Antibody Fv variants against a polyketide cyclase

The target was a polyketide cyclase from Pseudonocardiaceae: MAPYEYEHSETSTAPAAAIWPLWADTARWPEWDAGVRSVAIDGPFTAGTSGTMTMDGMPPIPFTLTEVTEGRSFTDETRLPDAHLRFEHVLTDVDGGTRITYRVTIDGPEGFGEQVTSDTPEAMQALARLAEAETSGASPQAGGSATRNPRRAGSRV

The starting Fv, numbered sequentially along each chain, was: VH: QVQLVQSGAEVKKPGASVKLSCKASGFTKKFPLYSWVRQAPGQGLEWMGEIFIGVSLTNYAQKFQGRVTITADTSTSTAYMELSSLRSEDTAVYYCARKDPFKPPRRRTSSGNHFVSWGQGTLVTVSS VL: DIQMTQSPSSLSASVGDKVTITCHASQGNSRSKAWYQQKPGKAPKPLIYAHKNLHSGVPSRFSGGGSGADYTLTISSLQPEDFATYYCQQNGYGSQTFGQGTKVEIK

All structures and binding effects described here were computed, not measured.

1. Heavy-chain Leu33Arg/Val55Ser was predicted to bind far more weakly than its parent, the starting Fv. Leu33 had rested on target Met58 and Pro59, and Val55, in CDR-H2, among target Leu80, Ala83, Pro109 and Phe112. The variant could not be placed reliably. A charge and a small hydroxyl probably suited these nonpolar surfaces poorly.

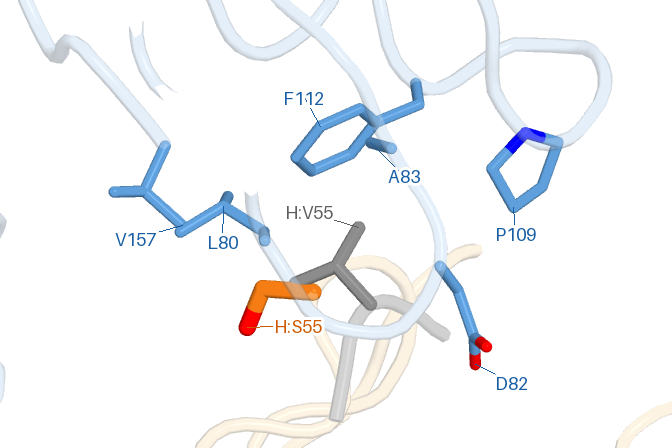
Heavy-chain Val55Ser, old side chain gray and new orange, with target Leu80, Ala83, Pro109 and Phe112 in blue. Throughout, dashed lines are the polar contacts of just the one model drawn; a bond that most other predictions lack is treated as absent in the text.

2. On this target, heavy-chain Phe52Leu/Leu57Arg was a large predicted impairment. In CDR-H2, Phe52 had spanned target Met58, Pro59 and Phe112, while Leu57 lay against Pro59. No dependable binding mode emerged. Either losing the broad aromatic ring or putting a charge beside the proline could have been responsible.

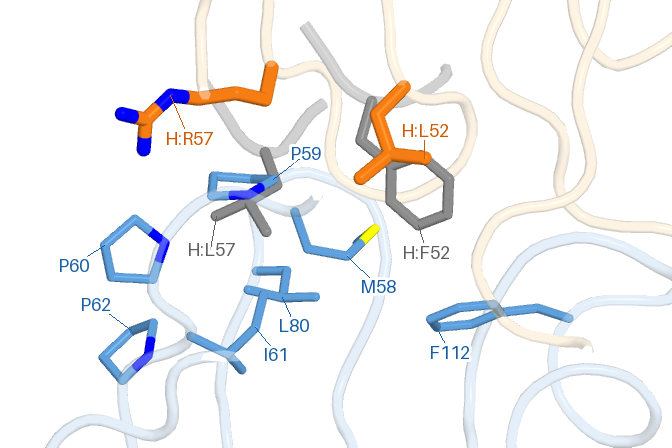
Heavy-chain Phe52Leu/Leu57Arg with target Met58, Pro59 and Phe112.

3. The computed effect of light-chain Arg31His/Gly92Ile on binding was strongly negative. Arg31, in CDR-L1, had pressed against the likewise positive target Arg37; Gly92, in CDR-L3, had no lasting contact. Any relief of repulsion was insufficient, and the variant's placement was uncertain. The contacts did not explain the loss.

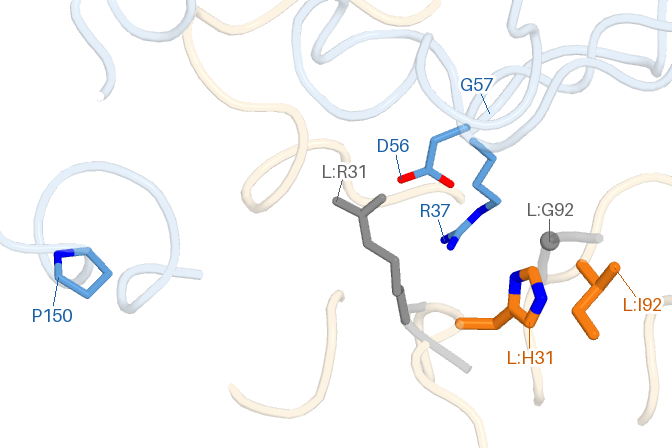
Light-chain Arg31His/Gly92Ile with target Arg37, Asp56 and Gly57.

4. Heavy-chain Leu57Gln/light-chain Gly92Arg amounted to a major predicted setback. A polar amide replaced the leucine on target Pro59, and no trustworthy complex resulted. Light-chain Gly92 had again been replaced, so its loop may have needed glycine's small size or flexibility, though neither change was isolated.

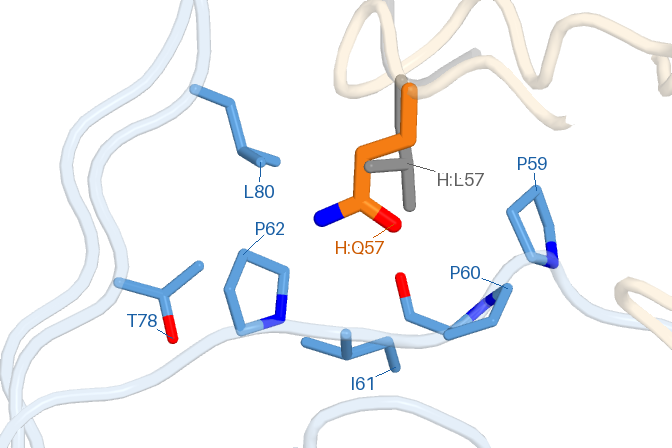
Heavy-chain Leu57Gln, overlaid on the parent's pose, with target Pro59, Pro60 and Ile61.

5. For predicted binding, heavy-chain Phe102Pro/light-chain Arg31Ser was inconsequential. Proline in CDR-H3 gave up the phenylalanine's contacts with target Phe112 and Gln115, serine only grazed target Arg37 and Asp56, and the Fv shifted. Reduced charge repulsion may have offset the lost packing. The parent was retained.

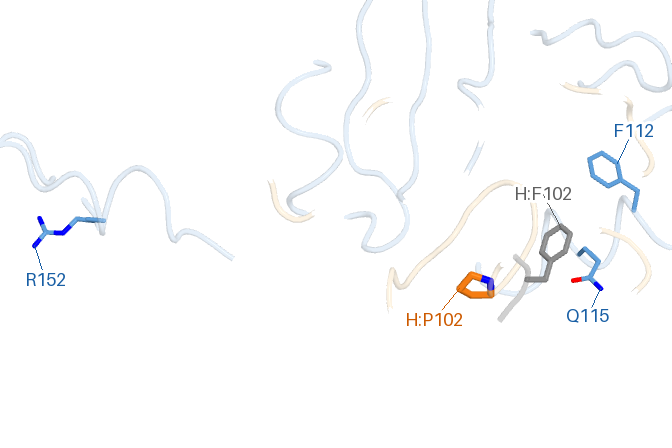
Heavy-chain Phe102Pro with target Phe112 and Gln115.

6. Following heavy-chain Phe31Ile/Lys103Trp, the modelled complex was about equally stable. Ile31, in CDR-H1, kept target Phe112 but lost Pro109, Gly111 and Gln115. Where Lys103 had skimmed target Asp119 and Glu122, tryptophan lay against Met55, Met58, Ile61, Phe112 and Val116, with a backbone hydrogen bond to Val116. Nearby CDR-H3 residues gained contacts, although heavy-chain Phe102 left target Gln115. Gains and losses plausibly cancelled, and neither change was kept.

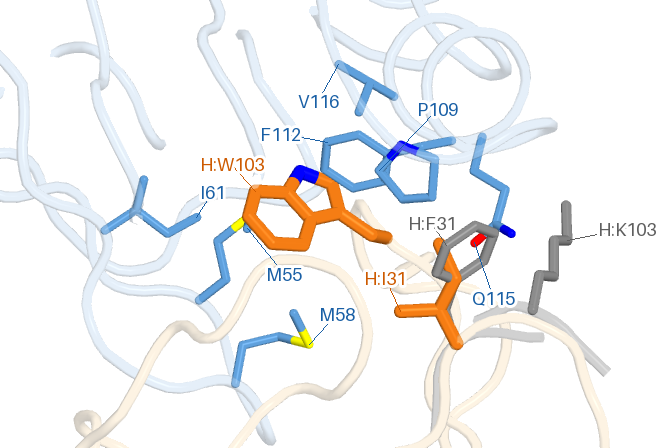
Heavy-chain Phe31Ile/Lys103Trp, the parent overlaid on the new pose, with target Met55, Met58, Phe112 and Val116.

7. Against the parent, heavy-chain Leu57Lys/light-chain Tyr93His was predicted to bind much more weakly. Leu57 had covered target Pro59, and Tyr93 had leaned on target Arg37. The variant found no convincing orientation. Lysine probably matched the nonpolar proline poorly, and histidine offered the arginine a smaller ring.

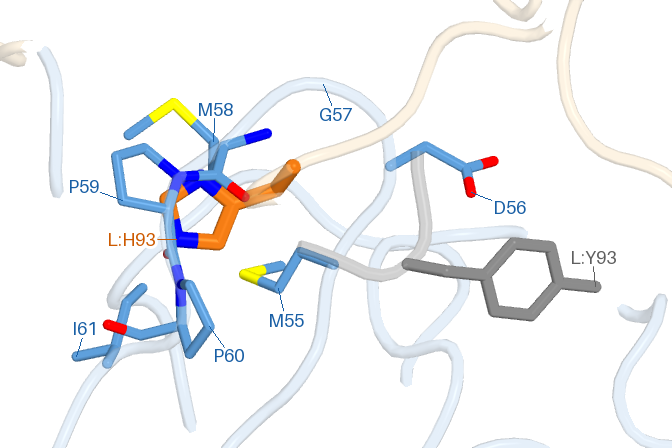
Light-chain Tyr93His, overlaid on the parent's pose, with target Met55 through Ile61.

8. On the target, heavy-chain Leu57Pro/Asn113Gly was a severe computed impairment. The changes removed the leucine on target Pro59 and a CDR-H3 asparagine that had brushed target Asp56 and Gly57. Proline may have distorted CDR-H2, but the modelled complex was too uncertain to show this.

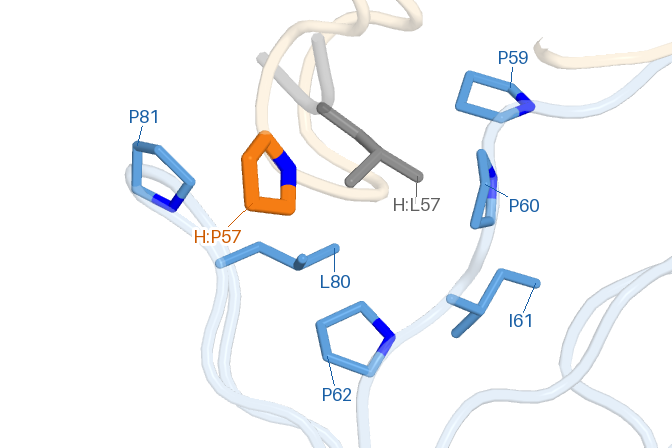
Heavy-chain Leu57Pro, overlaid on the parent's pose, with target Pro59, Pro60 and Ile61.

9. The predicted effect of heavy-chain Leu33Val/Thr109Gly on binding was positive. Leucine had sat against target Met58 and Pro59, whereas valine only grazed Gly57 and Pro59. Gly109, in CDR-H3, brushed target Asp56, where threonine had made no persistent contact. Heavy-chain Val55 gained a backbone hydrogen bond with target Asp82, and heavy-chain Leu57 reached target Ile61. The smaller residues may have let CDR-H2 settle closer. This variant became the parent.

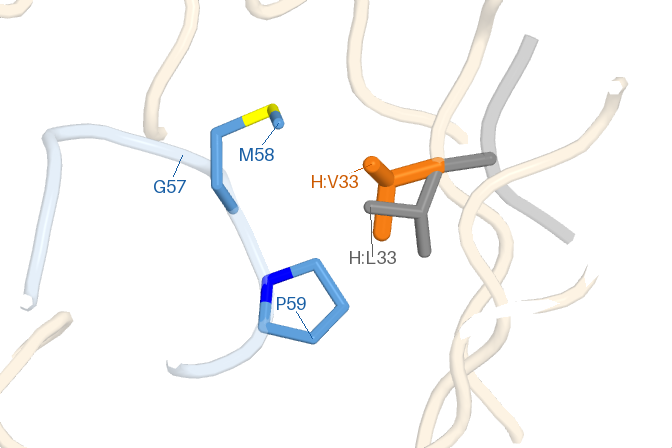
Heavy-chain Leu33Val with target Gly57, Met58 and Pro59.

10. Heavy-chain Lys30Asp/Phe31Ile came out as a predicted setback. Lys30 had hydrogen-bonded to the backbone of target Glu110; aspartate, unable to donate that bond, merely skimmed target Gln115. Ile31 again held only target Phe112, and heavy-chain Pro101 lost target Met58. Together these losses probably loosened the interface.

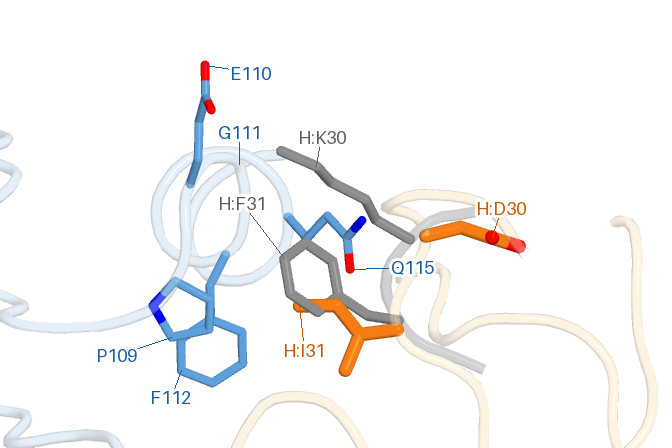
Heavy-chain Lys30Asp/Phe31Ile with target Pro109 through Phe112 and Gln115.

11. For modelled binding, heavy-chain Gly54Ile/Pro104Arg was beneficial. Gly54, in CDR-H2, had scarcely reached target Asp82 and Pro109. Isoleucine settled onto target Pro109 and Phe112, while heavy-chain Phe31 relinquished Pro109. Neither residue at heavy-chain position 104 engaged the target consistently, so added nonpolar packing was a plausible cause, though it was not isolated. Both changes were carried forward.

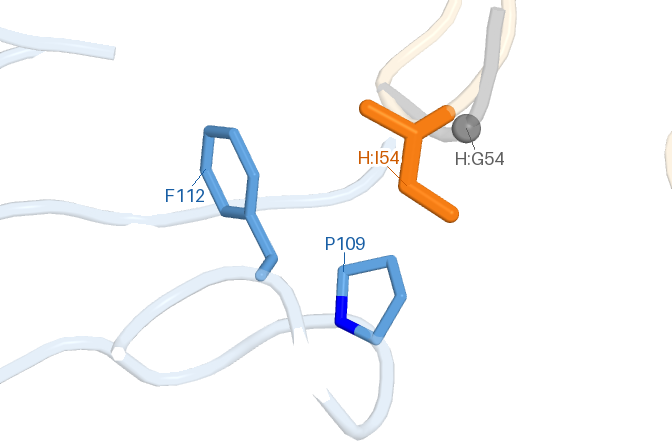
Heavy-chain Gly54Ile, the parent overlaid on the new pose, with target Pro109 and Phe112.

12. Following heavy-chain Val55Arg/light-chain Asn91Glu, the complex was predicted to be far less stable. Val55 had occupied the patch formed by target Leu80, Ala83, Pro109 and Phe112, and the backbone of Asn91 had hydrogen-bonded to target Arg37. No reliable arrangement remained. Arginine was probably too long and polar for that patch, although glutamate could also have contributed.

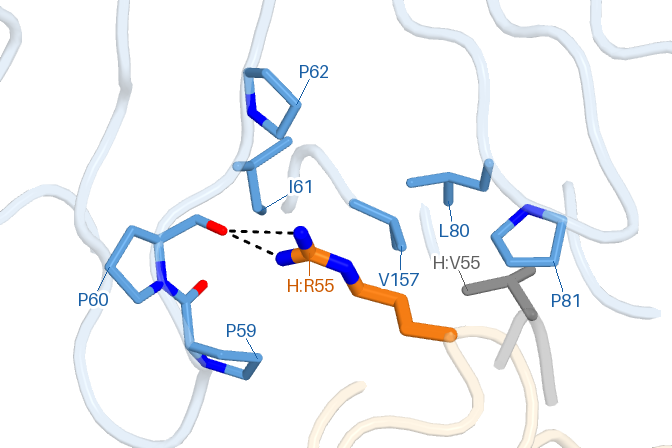
Heavy-chain Val55Arg with target Pro59 through Pro62, Leu80 and Pro81.

13. Compared with the parent, heavy-chain Asn59Ala/light-chain Asn29Ile was roughly equivalent in predicted binding. Alanine kept target Pro59 but not Pro60, and isoleucine lost a glancing contact with target Arg37. Light-chain Arg31 also lost its hydrogen bond to the target Ala34 backbone, and light-chain Tyr93 left target Ser38. These contacts appeared dispensable, but the parent stayed.

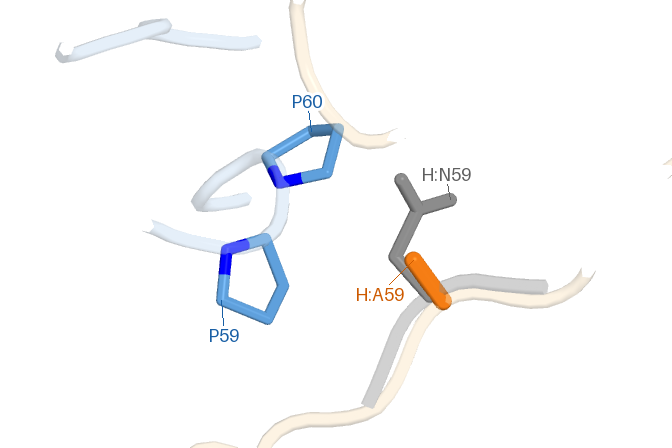
Heavy-chain Asn59Ala with target Pro59 and Pro60.

14. On the target, heavy-chain Leu57Gln/Phe102Met was a large expected impairment. Glutamine still met target Pro59, as leucine had, but methionine lost the phenylalanine's hold on target Gln115, and the Fv adopted another orientation. Either original side chain may have helped set the pose, although losing Phe102 had been tolerated in variant 5.

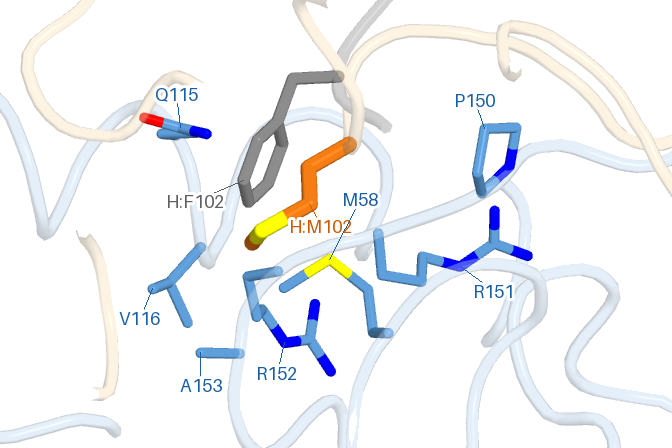
Heavy-chain Phe102Met with target Met58, Gln115 and Val116.

15. The computed effect of heavy-chain Asn113Val/light-chain Asn29Thr on binding was neutral. Asn113 had hydrogen-bonded to target Asp56 and the Gly57 backbone; valine rested against both instead, perhaps compensating. Threonine lost the faint contact with target Arg37, and light-chain Arg31 again lost its bond to target Ala34. Neither change was kept.

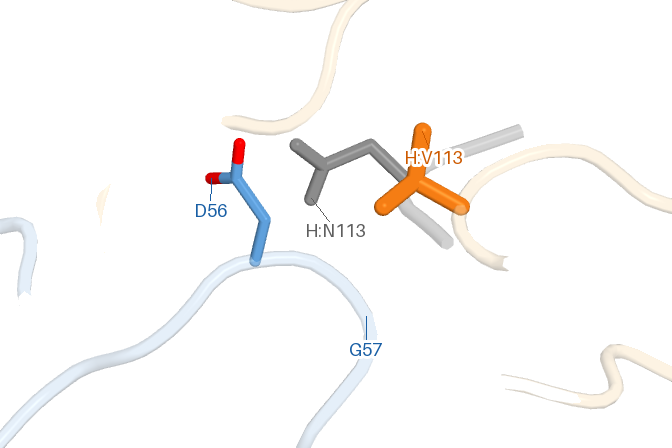
Heavy-chain Asn113Val with target Asp56 and Gly57.

The best design was variant 11, which carried heavy-chain Leu33Val/Gly54Ile/Pro104Arg/Thr109Gly and was predicted to bind far better than the starting Fv.

Its sequence was: VH: QVQLVQSGAEVKKPGASVKLSCKASGFTKKFPVYSWVRQAPGQGLEWMGEIFIIVSLTNYAQKFQGRVTITADTSTSTAYMELSSLRSEDTAVYYCARKDPFKRPRRRGSSGNHFVSWGQGTLVTVSS VL: DIQMTQSPSSLSASVGDKVTITCHASQGNSRSKAWYQQKPGKAPKPLIYAHKNLHSGVPSRFSGGGSGADYTLTISSLQPEDFATYYCQQNGYGSQTFGQGTKVEIK

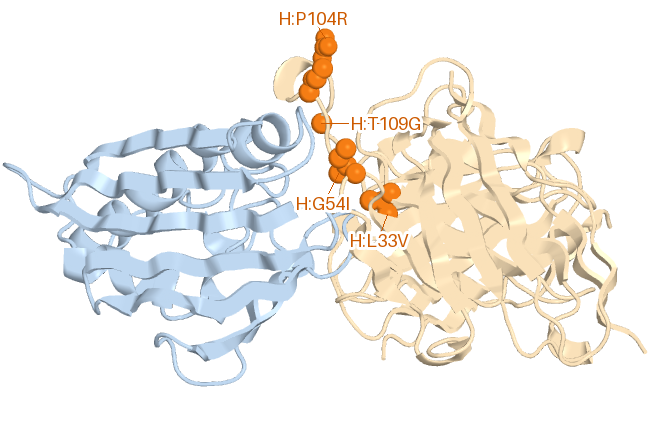
The final complex, target pale blue and Fv pale orange, with side chains that differ from the start as orange spheres.

The predictions favored nonpolar heavy-chain side chains on the target's loops and the helix at Phe112. Aromatic Phe52 bridged target Met58, Pro59 and Phe112, with Leu57 and compact Val33 also on target Pro59. Branched Ile54 and Val55 covered target Pro109 and Phe112, and the Phe31 ring lay along target Gly111, Phe112 and Gln115. Light-chain Asn91 and Tyr93 held target Arg37, while light-chain Arg31 formed a salt bridge with target Asp56.

Heavy-chain positions 59 and 113 tolerated small nonpolar residues. The predictions disfavored variants with charged or polar residues at heavy-chain 33, 55 or 57, proline at 57, leucine at 52, or a bulky replacement for light-chain Gly92, though each preference was inferred from paired changes.